A minibinder for phosphoglycolate phosphatase

The starting design is a 67-residue minibinder that lays two helices and their connecting loop against a mostly helical surface of bacterial phosphoglycolate phosphatase. Nothing here is measured: every structure and every effect on binding is computed.

Target sequence: MYDLAIFDMDGTIADTSLGIINSHRYAHKIMGRPVPSEEILYSVIGGPLLQTYTSRFGFSEPEARSAVAAYRDYYSNYGIHEASLYPGIEQTLKELFCNGVKLAMATLKKEEFSKIMLKKMGILNFFTVIYGMDKYDTRTKSQLIEMCMNTTGIPKDNSIMIGDSIHDLNGAKTCGISFLGVTYGFGFLPNQEYNIQLVSSAKEITRVVTDSNI

Starting design: MKKKKTTIEEDKKTFKREMEELIKELKKEHGGKDPYGEAALQKELNKFLIDFWKEKDKEDEEEKKKQ

Predicted structure:
């Protein structure tokens, strides 16, 4: 049984893939670059944006910063509306809340975008704290997780990170907290062994978090 | 091929104009309601944007075939 459940947003709470992918399409078109395949665009979801453009899309650093600006221009105007909750998430958050579990968010998405989207989806008020990427792109996943624990005062032994990608797993490992992976998002492939606890639907999250025999 | 005939700023203006026309069309279908301000229109907005970008993908593929 955990006292703090820390969630990633993209691929865990909401299917944000449409907005993210269209923002990448826009950025590539504006930069005069061929738009990558949909498979490639899906494969980069959840990572730090600037590093994605330099290391995965092959932009020079100056061009990557321009592409990121274009990405964020599309995302702020259109992409934040191109998302939907995963089935069962709202009910799961209600169940955890009613069981006295504190809810927090640690996302590499810009913090203001996350808050706007959670408010529009009607779930903002379930969260005690929401931490996301800062203005200067300086935050790491493990820093965001640590901020959630510090603000709530809940120790790592009573905290669990819930996420859909290796970035979430690595953040949890760095902080020394438990991790629950979800397979319905973007980053964990069904046929790969990750040596972690995985669930395939939002409905399963409540049991893992609140079960006193785990 | 780095044969870009338009500037970045021209491309941004063209895209913004195309999106404004899409949003205007969506408003007409829903009684003038702003789809970005209406949570109830989220599914319709998403569907329109998916179709818009699918059409952009088709245009890119057709241009590749001409080369």
């Amino acid at each position: 049984m955990y006292d703090l459940a820390i969630f990633d947003m993209d691929g865990t709470i909401a299917d944000t893939s449409l907005g993210i992918i269209n923002s990448h399409r826009y950025a590539h078109k504006i930069m005069g670059r061929p738009v990558p395949s949909e498979e490639i665009l899906y494969s980069v979801i959840g990572g730090p944006l600037l590093q994605t453009y330099t290391s995965r899309f092959g932009f020079s650093e100056p061009e990557a910063r321009s592409a990121v600006a274009a990405y964020r221009d599309y995302y702020s105007n259109y992409g934040i509306h191109e998302a939907s909750l995963y089935p069962g998430i709202e009910q799961t958050l209600k169940e955890l809340f009613c069981n006295g579990v504190k809810l927090a968010m640690a996302t590499l998405k810009k913090e203001e975008f996350s808050k706007i989207m959670l408010k529009k989806m009607g779930i903002l008020n379930f969260f005690t704290v929401i931490y996301g990427m800062d203005k200067y792109d300086t935050r790491t996943k493990s820093q965001l997780i640590e901020m959630c624990m510090n603000t709530t005062g809940i120790p790592k032994d009573n905290s669990i990170m819930i996420g859909d990608s290796i970035h979430d797993l690595n953040g949890a490992k760095t902080c020394g907290i438990s991790f629950l992976g979800v397979t319905y998002g973007f980053g964990f492939l069904p046929n790969q062994e990750y040596n972690i606890q995985l669930v395939s639907s939002a409905k399963e999250i409540t049991r893992v978090v609140t079960d006193s025999n785990i | 091929m780095k044969k870009k005939k338009t500037t970045i700023e021209e491309d941004k203006k063209t895209f913004k104009r195309e999106m404004e026309e899409l949003i205007k069309e969506l408003k007409k279908e829903h009684g003038g309601k702003d789809p970005y301000g209406e949570a109830a229109l989220q599914k319709e907005l998403n569907k329109f944007l998916i179709d818009f970008w699918k059409e952009k993908d088709k245009e890119d593929e057709e241009e590749k075939k001409k080369q």

In the binder's first helix, Lys12 rests on target Ile30, Phe15 meets target Tyr26, Tyr74 and Tyr78, and Met19 also touches that last ring. From the loop, Tyr36 lies against target Tyr78 and His81. In the second helix, Gln42 hydrogen-bonds to target Lys120 and the His81 backbone, Trp53 covers a patch including target Tyr26 and Lys29, and Asp60 forms a salt bridge with that lysine.

Every mutation is in the binder, and each mutant is compared with the incumbent, the best design so far.

1. Compare the p.Lys4Gln mutant with the starting design: which binds more tightly? Result: The starting design, by prediction. Binder Lys4, in the opening loop, hydrogen-bonds to the backbone of target Ile30, whereas the glutamine mutant cannot be placed reliably. Lysine's reach or charge may help secure this end.

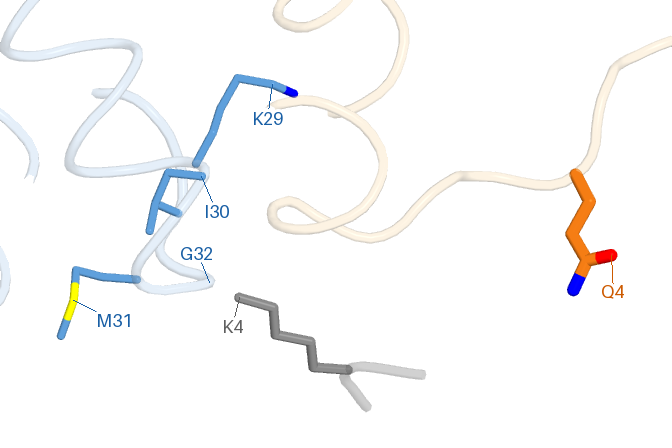
p.Lys4Gln overlaid on the starting pose, with the old side chain gray, the new one orange and target Lys29, Ile30, Met31 and Gly32 blue. Throughout, dashed lines are the polar contacts of just the one model drawn; the description keeps to bonds found in a majority of the models.

2. True or false: p.Tyr36Arg makes a weaker binder. Result: True, predicted binding weakens. The loop tyrosine lies against target Tyr78 and His81; with arginine, no dependable pose emerges. A flexible, charged chain is probably a poor substitute for a ring here.

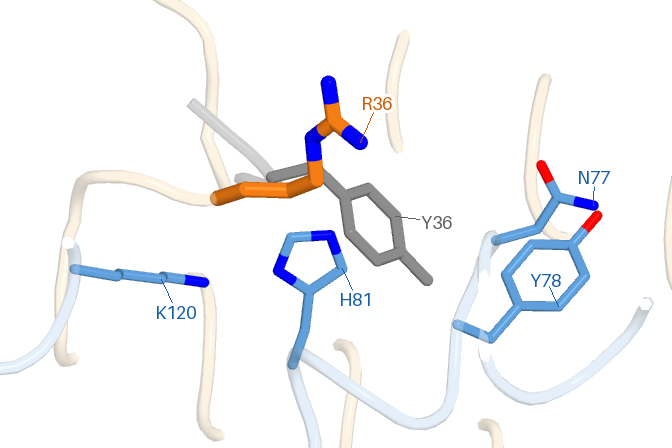
p.Tyr36Arg overlaid on the starting pose, beside target Asn77, Tyr78, His81 and Lys120.

3. Now p.Glu20Asp: good idea or bad idea for binding? Result: Good idea; predicted affinity rises sharply, and this becomes the incumbent. Glutamate in the first helix has no lasting partner, but aspartate, one carbon shorter, hydrogen-bonds to target Tyr78 and rests against it. The whole binder shifts. Its Asp34 gains a salt bridge to target Lys120, its Tyr36 trades target Tyr78 for Glu82, and its Gln42 leaves the target His81 backbone to replace binder Asn46 on target Leu18. The benefit may come from this repositioning as well as the new bond.

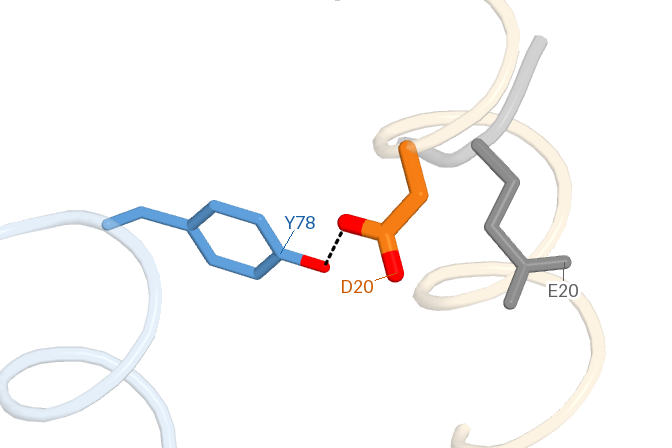
p.Glu20Asp beside target Tyr78.

4. Would you kindly tell me whether p.Lys12Leu binds more tightly or more loosely than the incumbent? Result: Far more loosely, in the model. Binder Lys12 leans on target Ile30, and leucine leaves the binder's placement uncertain. Although leucine seems a natural partner for isoleucine, lysine's length or charged tip may be needed.

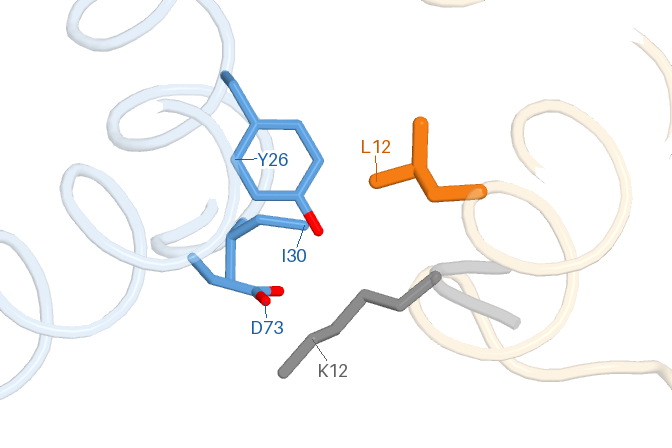
p.Lys12Leu overlaid on the incumbent's pose, near target Tyr26, Ile30 and Asp73.

5. I'm curious: does p.Ile8Trp leave the target bound more firmly? Result: No, the predicted hold is much less firm. Ile8, in the binder's first helix, makes a hydrophobic contact with target Ile30. Tryptophan yields no trustworthy pose, perhaps because its double ring does not fit.

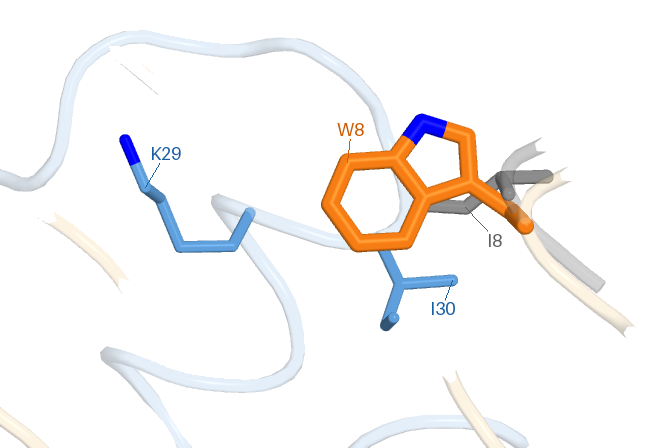
p.Ile8Trp overlaid on the incumbent's pose, near target Lys29 and Ile30.

6. Set p.Ile50Met against the incumbent: which binds more tightly? Result: The incumbent is predicted to. Ile50, in the binder's second helix, has no consistent contact. Methionine reaches target Arg25, and binder Asn46 returns to target Leu18. These added contacts do not explain the decline.

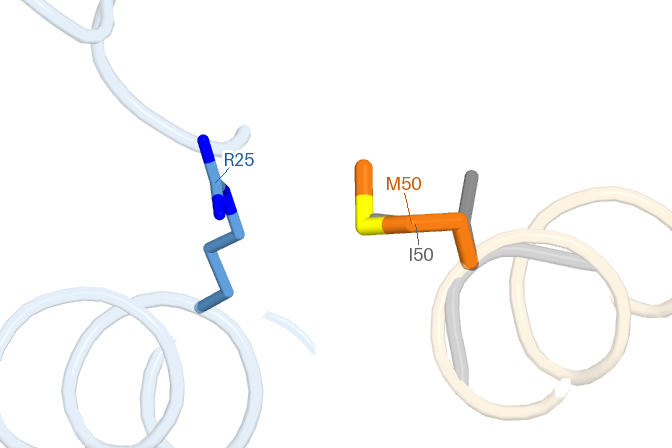
p.Ile50Met beside target Arg25.

7. True or false: p.Phe15Val weakens binding. Result: True, and the computed loss is large. Binder Phe15 nestles among target Tyr26, Tyr74 and Tyr78, while the valine mutant finds no convincing placement. Valine is probably too small to engage this aromatic cluster.

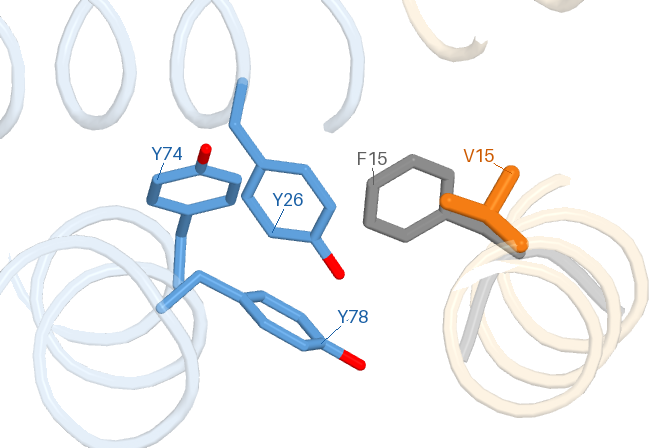
p.Phe15Val overlaid on the incumbent's pose, among target Tyr26, Tyr74 and Tyr78.

8. How about p.Gln42Asp: good idea or bad? Result: Bad idea; predicted binding drops steeply. Binder Gln42 lies against target Leu18, and with aspartate the pose is in doubt. A short, charged group may be unwelcome beside that leucine and the acidic target Glu82.

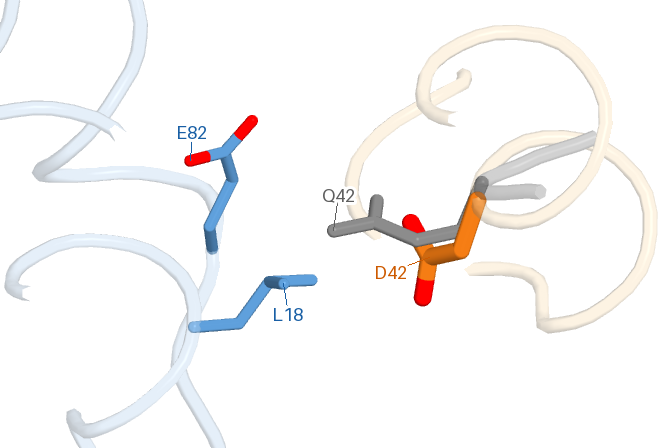
p.Gln42Asp overlaid on the incumbent's pose, near target Leu18 and Glu82.

9. Could you tell me whether p.Lys16Tyr binds more tightly or more loosely than the incumbent? Result: Much more loosely, by prediction. Lys16, in the binder's first helix, only grazes target Asn77 and Tyr78. Tyrosine hydrogen-bonds to target Tyr26 and Asp73, presses against both and Tyr78, and adds a backbone hydrogen bond to Tyr78. The contacts look richer and cannot account for the loss, though accommodating the large ring may carry a cost.

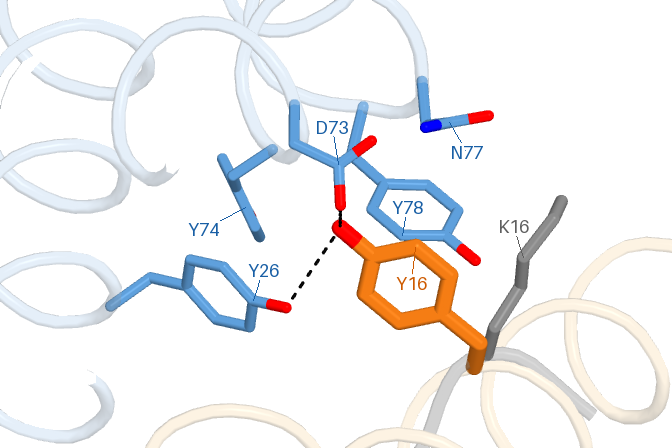
p.Lys16Tyr with target Tyr26, Asp73, Tyr74, Asn77 and Tyr78.

10. I would welcome your view: does p.Lys16His hold the target more firmly? Result: Yes, the modelled hold is firmer, and the mutation is carried forward. Where lysine only brushes the surface, histidine hydrogen-bonds to target Tyr26, Asp73 and Tyr78 and lies against Asn77 and Tyr78. Its compact ring, able to donate and accept hydrogen bonds, plausibly fits this polar site better than tyrosine does.

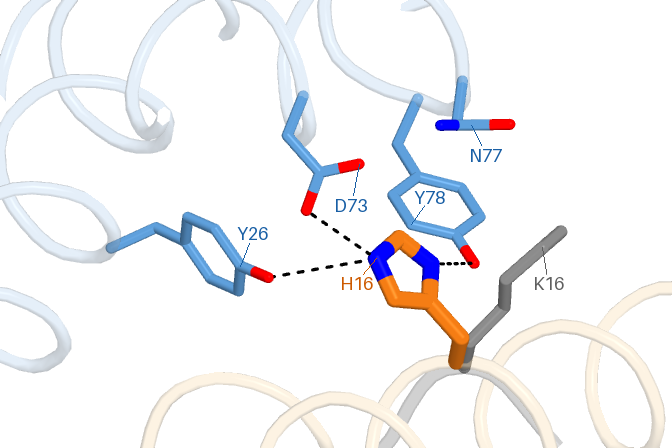
p.Lys16His with target Tyr26, Asp73, Asn77 and Tyr78.

11. Which binds more tightly, p.Tyr36Leu or the incumbent? Result: The prediction favors the incumbent. Leucine keeps the loop tyrosine's contacts with target His81 and Glu82 and adds Tyr78, but binder Asn46 loses a hydrogen bond to target Asn22. Since arginine also falls short, this position may prefer an aromatic ring.

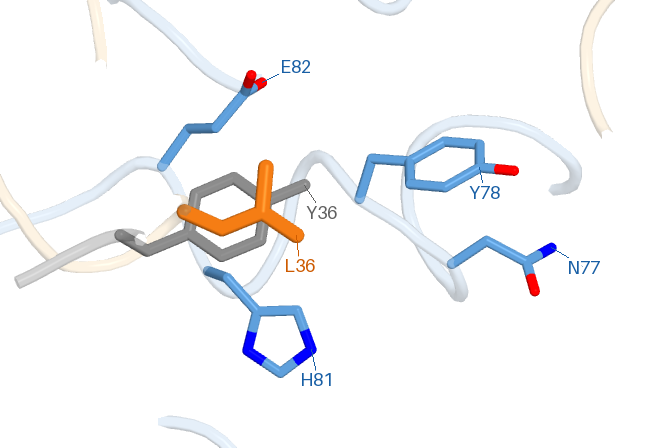
p.Tyr36Leu with target Asn77, Tyr78, His81 and Glu82.

12. True or false: p.Asn46Asp makes a weaker binder. Result: True, it is expected to be weaker. Asn46, in the binder's second helix, hydrogen-bonds to target Asn22; aspartate keeps no stable contact. The shapes are similar, so the lost amide donor or the added charge is the likely cause.

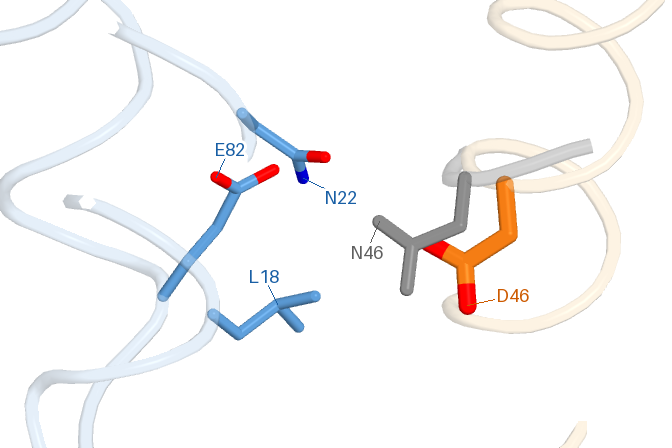
p.Asn46Asp with target Leu18, Asn22 and Glu82.

13. Take p.Gln42Leu: good idea or bad? Result: Neither, really. Predicted binding holds steady, and the incumbent stays. Leucine rests on target Leu18 just as glutamine does. Set beside the aspartate mutant, this suggests that the position needs uncharged packing more than it needs an amide.

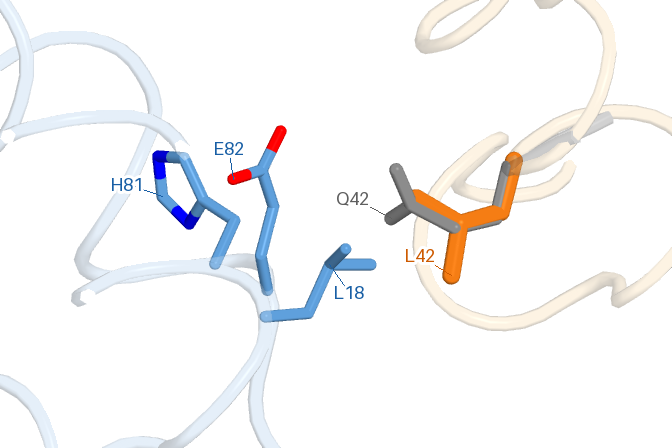
p.Gln42Leu with target Leu18, His81 and Glu82.

14. Would you say p.Phe15Ile binds more tightly or more loosely than the incumbent? Result: Neither; it is predicted to bind about as well, so phenylalanine stays. Isoleucine keeps target Tyr26 but gives up Tyr74 and Tyr78. Binder His16 gains a backbone hydrogen bond to target Tyr78, and binder Met19 and Ile23 reach target Tyr74 and His81, respectively. Meanwhile, binder Tyr36, Gln42 and Trp53 let go of target Glu82, Leu18 and Tyr26, in that order. Isoleucine, unlike valine, may be just large enough for its neighbors to compensate.

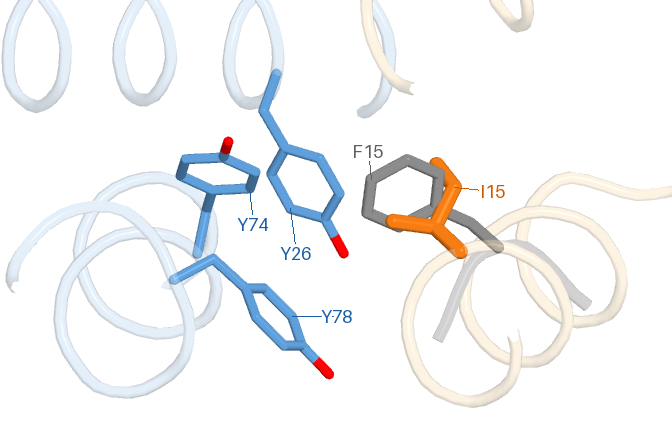
p.Phe15Ile among target Tyr26, Tyr74 and Tyr78.

15. I wonder, does p.Asp20Lys leave the target bound more firmly? Result: No, about as firmly in the model, and aspartate is retained. Lysine still lies on target Tyr78 but hydrogen-bonds to target Asn77 instead, which binder His16 stops touching. Opposite charges serve equally while glutamate does not, so Tyr78 packing with a local hydrogen bond seems to be what counts.

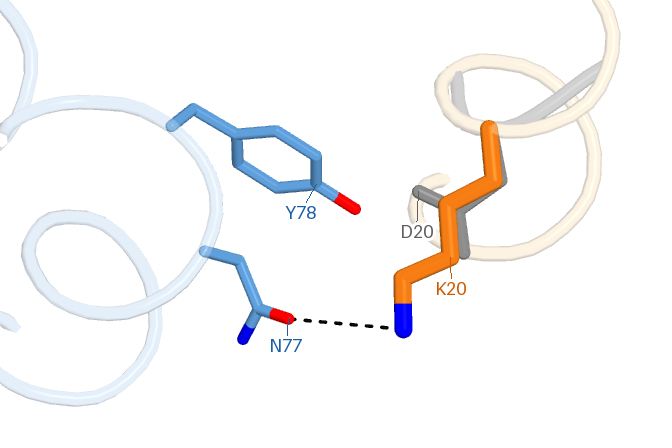
p.Asp20Lys beside target Asn77 and Tyr78.

16. Compare p.His16Asn with the incumbent: which binds more tightly? Result: The incumbent, by a wide predicted margin. Histidine bonds to target Tyr26, Asp73 and Tyr78, whereas asparagine gives no reliable pose. Polarity alone appears insufficient without the ring's reach and packing surface.

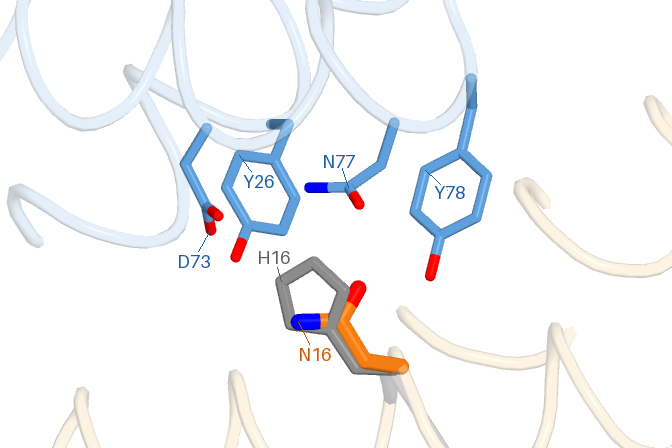
p.His16Asn overlaid on the incumbent's pose, with target Tyr26, Asp73, Asn77 and Tyr78.

17. True or false: p.Ile23Phe weakens binding. Result: True, predicted binding becomes far weaker. Either side chain touches target Tyr78 from the first helix, but with phenylalanine, binder Asp20 loses its hold on that tyrosine and binder Asp34 loses its salt bridge to target Lys120. New contacts from binder Lys12, Tyr36 and Trp53 to target Ala70, Glu82 and Arg25, respectively, apparently do not compensate. The bulkier ring may push the binder out of position.

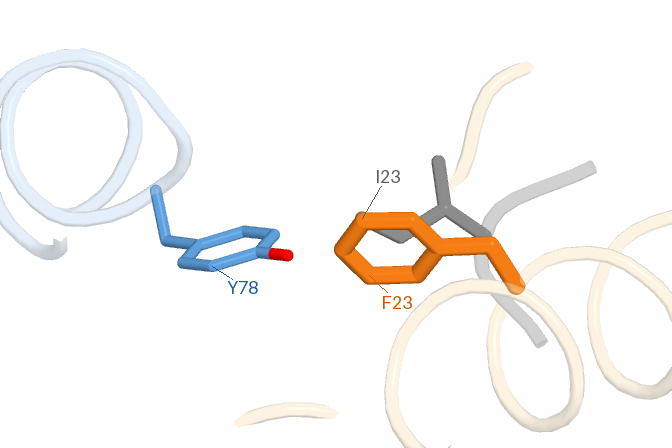
p.Ile23Phe beside target Tyr78.

18. Consider p.Lys54Asp: good idea or bad? Result: Good idea; computed affinity rises, and the mutation is kept. Lysine in the second helix has no regular partner, while aspartate forms a salt bridge with target Lys29, and binder Asp57 comes against that residue too. Swapping a like charge for an opposite one probably explains the gain.

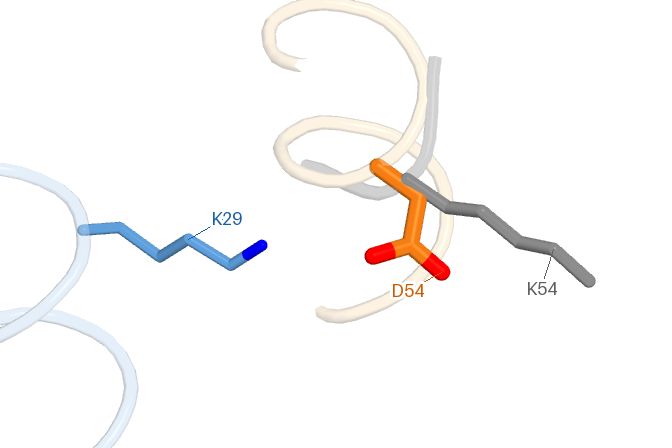
p.Lys54Asp beside target Lys29.

The best design overall is p.Lys16His/p.Glu20Asp/p.Lys54Asp. Its interface is modelled with confidence, and it is predicted to bind far better than the start.

Final design: MKKKKTTIEEDKKTFHREMDELIKELKKEHGGKDPYGEAALQKELNKFLIDFWDEKDKEDEEEKKKQ

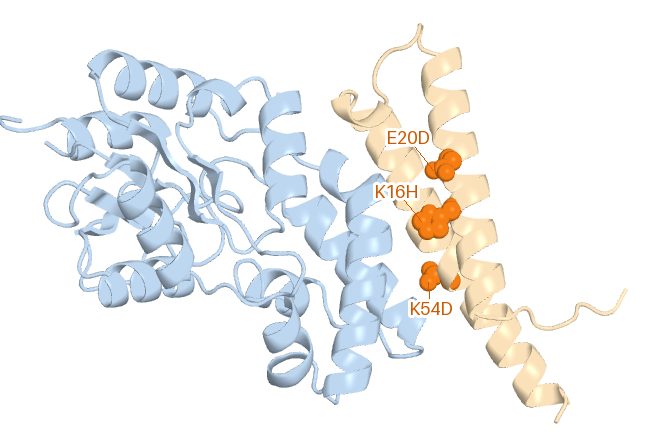
The final complex, with the target pale blue, the binder pale orange and the side chains of p.Lys16His/p.Glu20Asp/p.Lys54Asp as orange spheres.

What, then, does this target want? The predictions favor a first helix gathered around target Tyr78, using binder Phe15, His16, Met19, Asp20 and Ile23. Position 15 needs enough hydrophobic bulk, from phenylalanine or isoleucine; position 16 suits a small hydrogen-bonding ring; and position 20 accepts aspartate or lysine, each of which both packs and bonds. Binder Ile8 and Lys12 cover target Ile30. In the binder's loop, the favored design keeps aromatic Tyr36 and pairs Asp34 with target Lys120. Its second helix offers an uncharged residue at 42 to target Leu18, an amide at 46 to target Asn22, and Trp53 with acids at 54 and 57 around target Lys29.

The predictions disfavor large rings at binder positions 8, 16 and 23, valine at 15, asparagine at 16, glutamate at 20, aspartate at 42 or 46, and the replacements tried for Lys4, Lys12, Tyr36 and Ile50. Extra contacts alone do not ensure better predicted binding.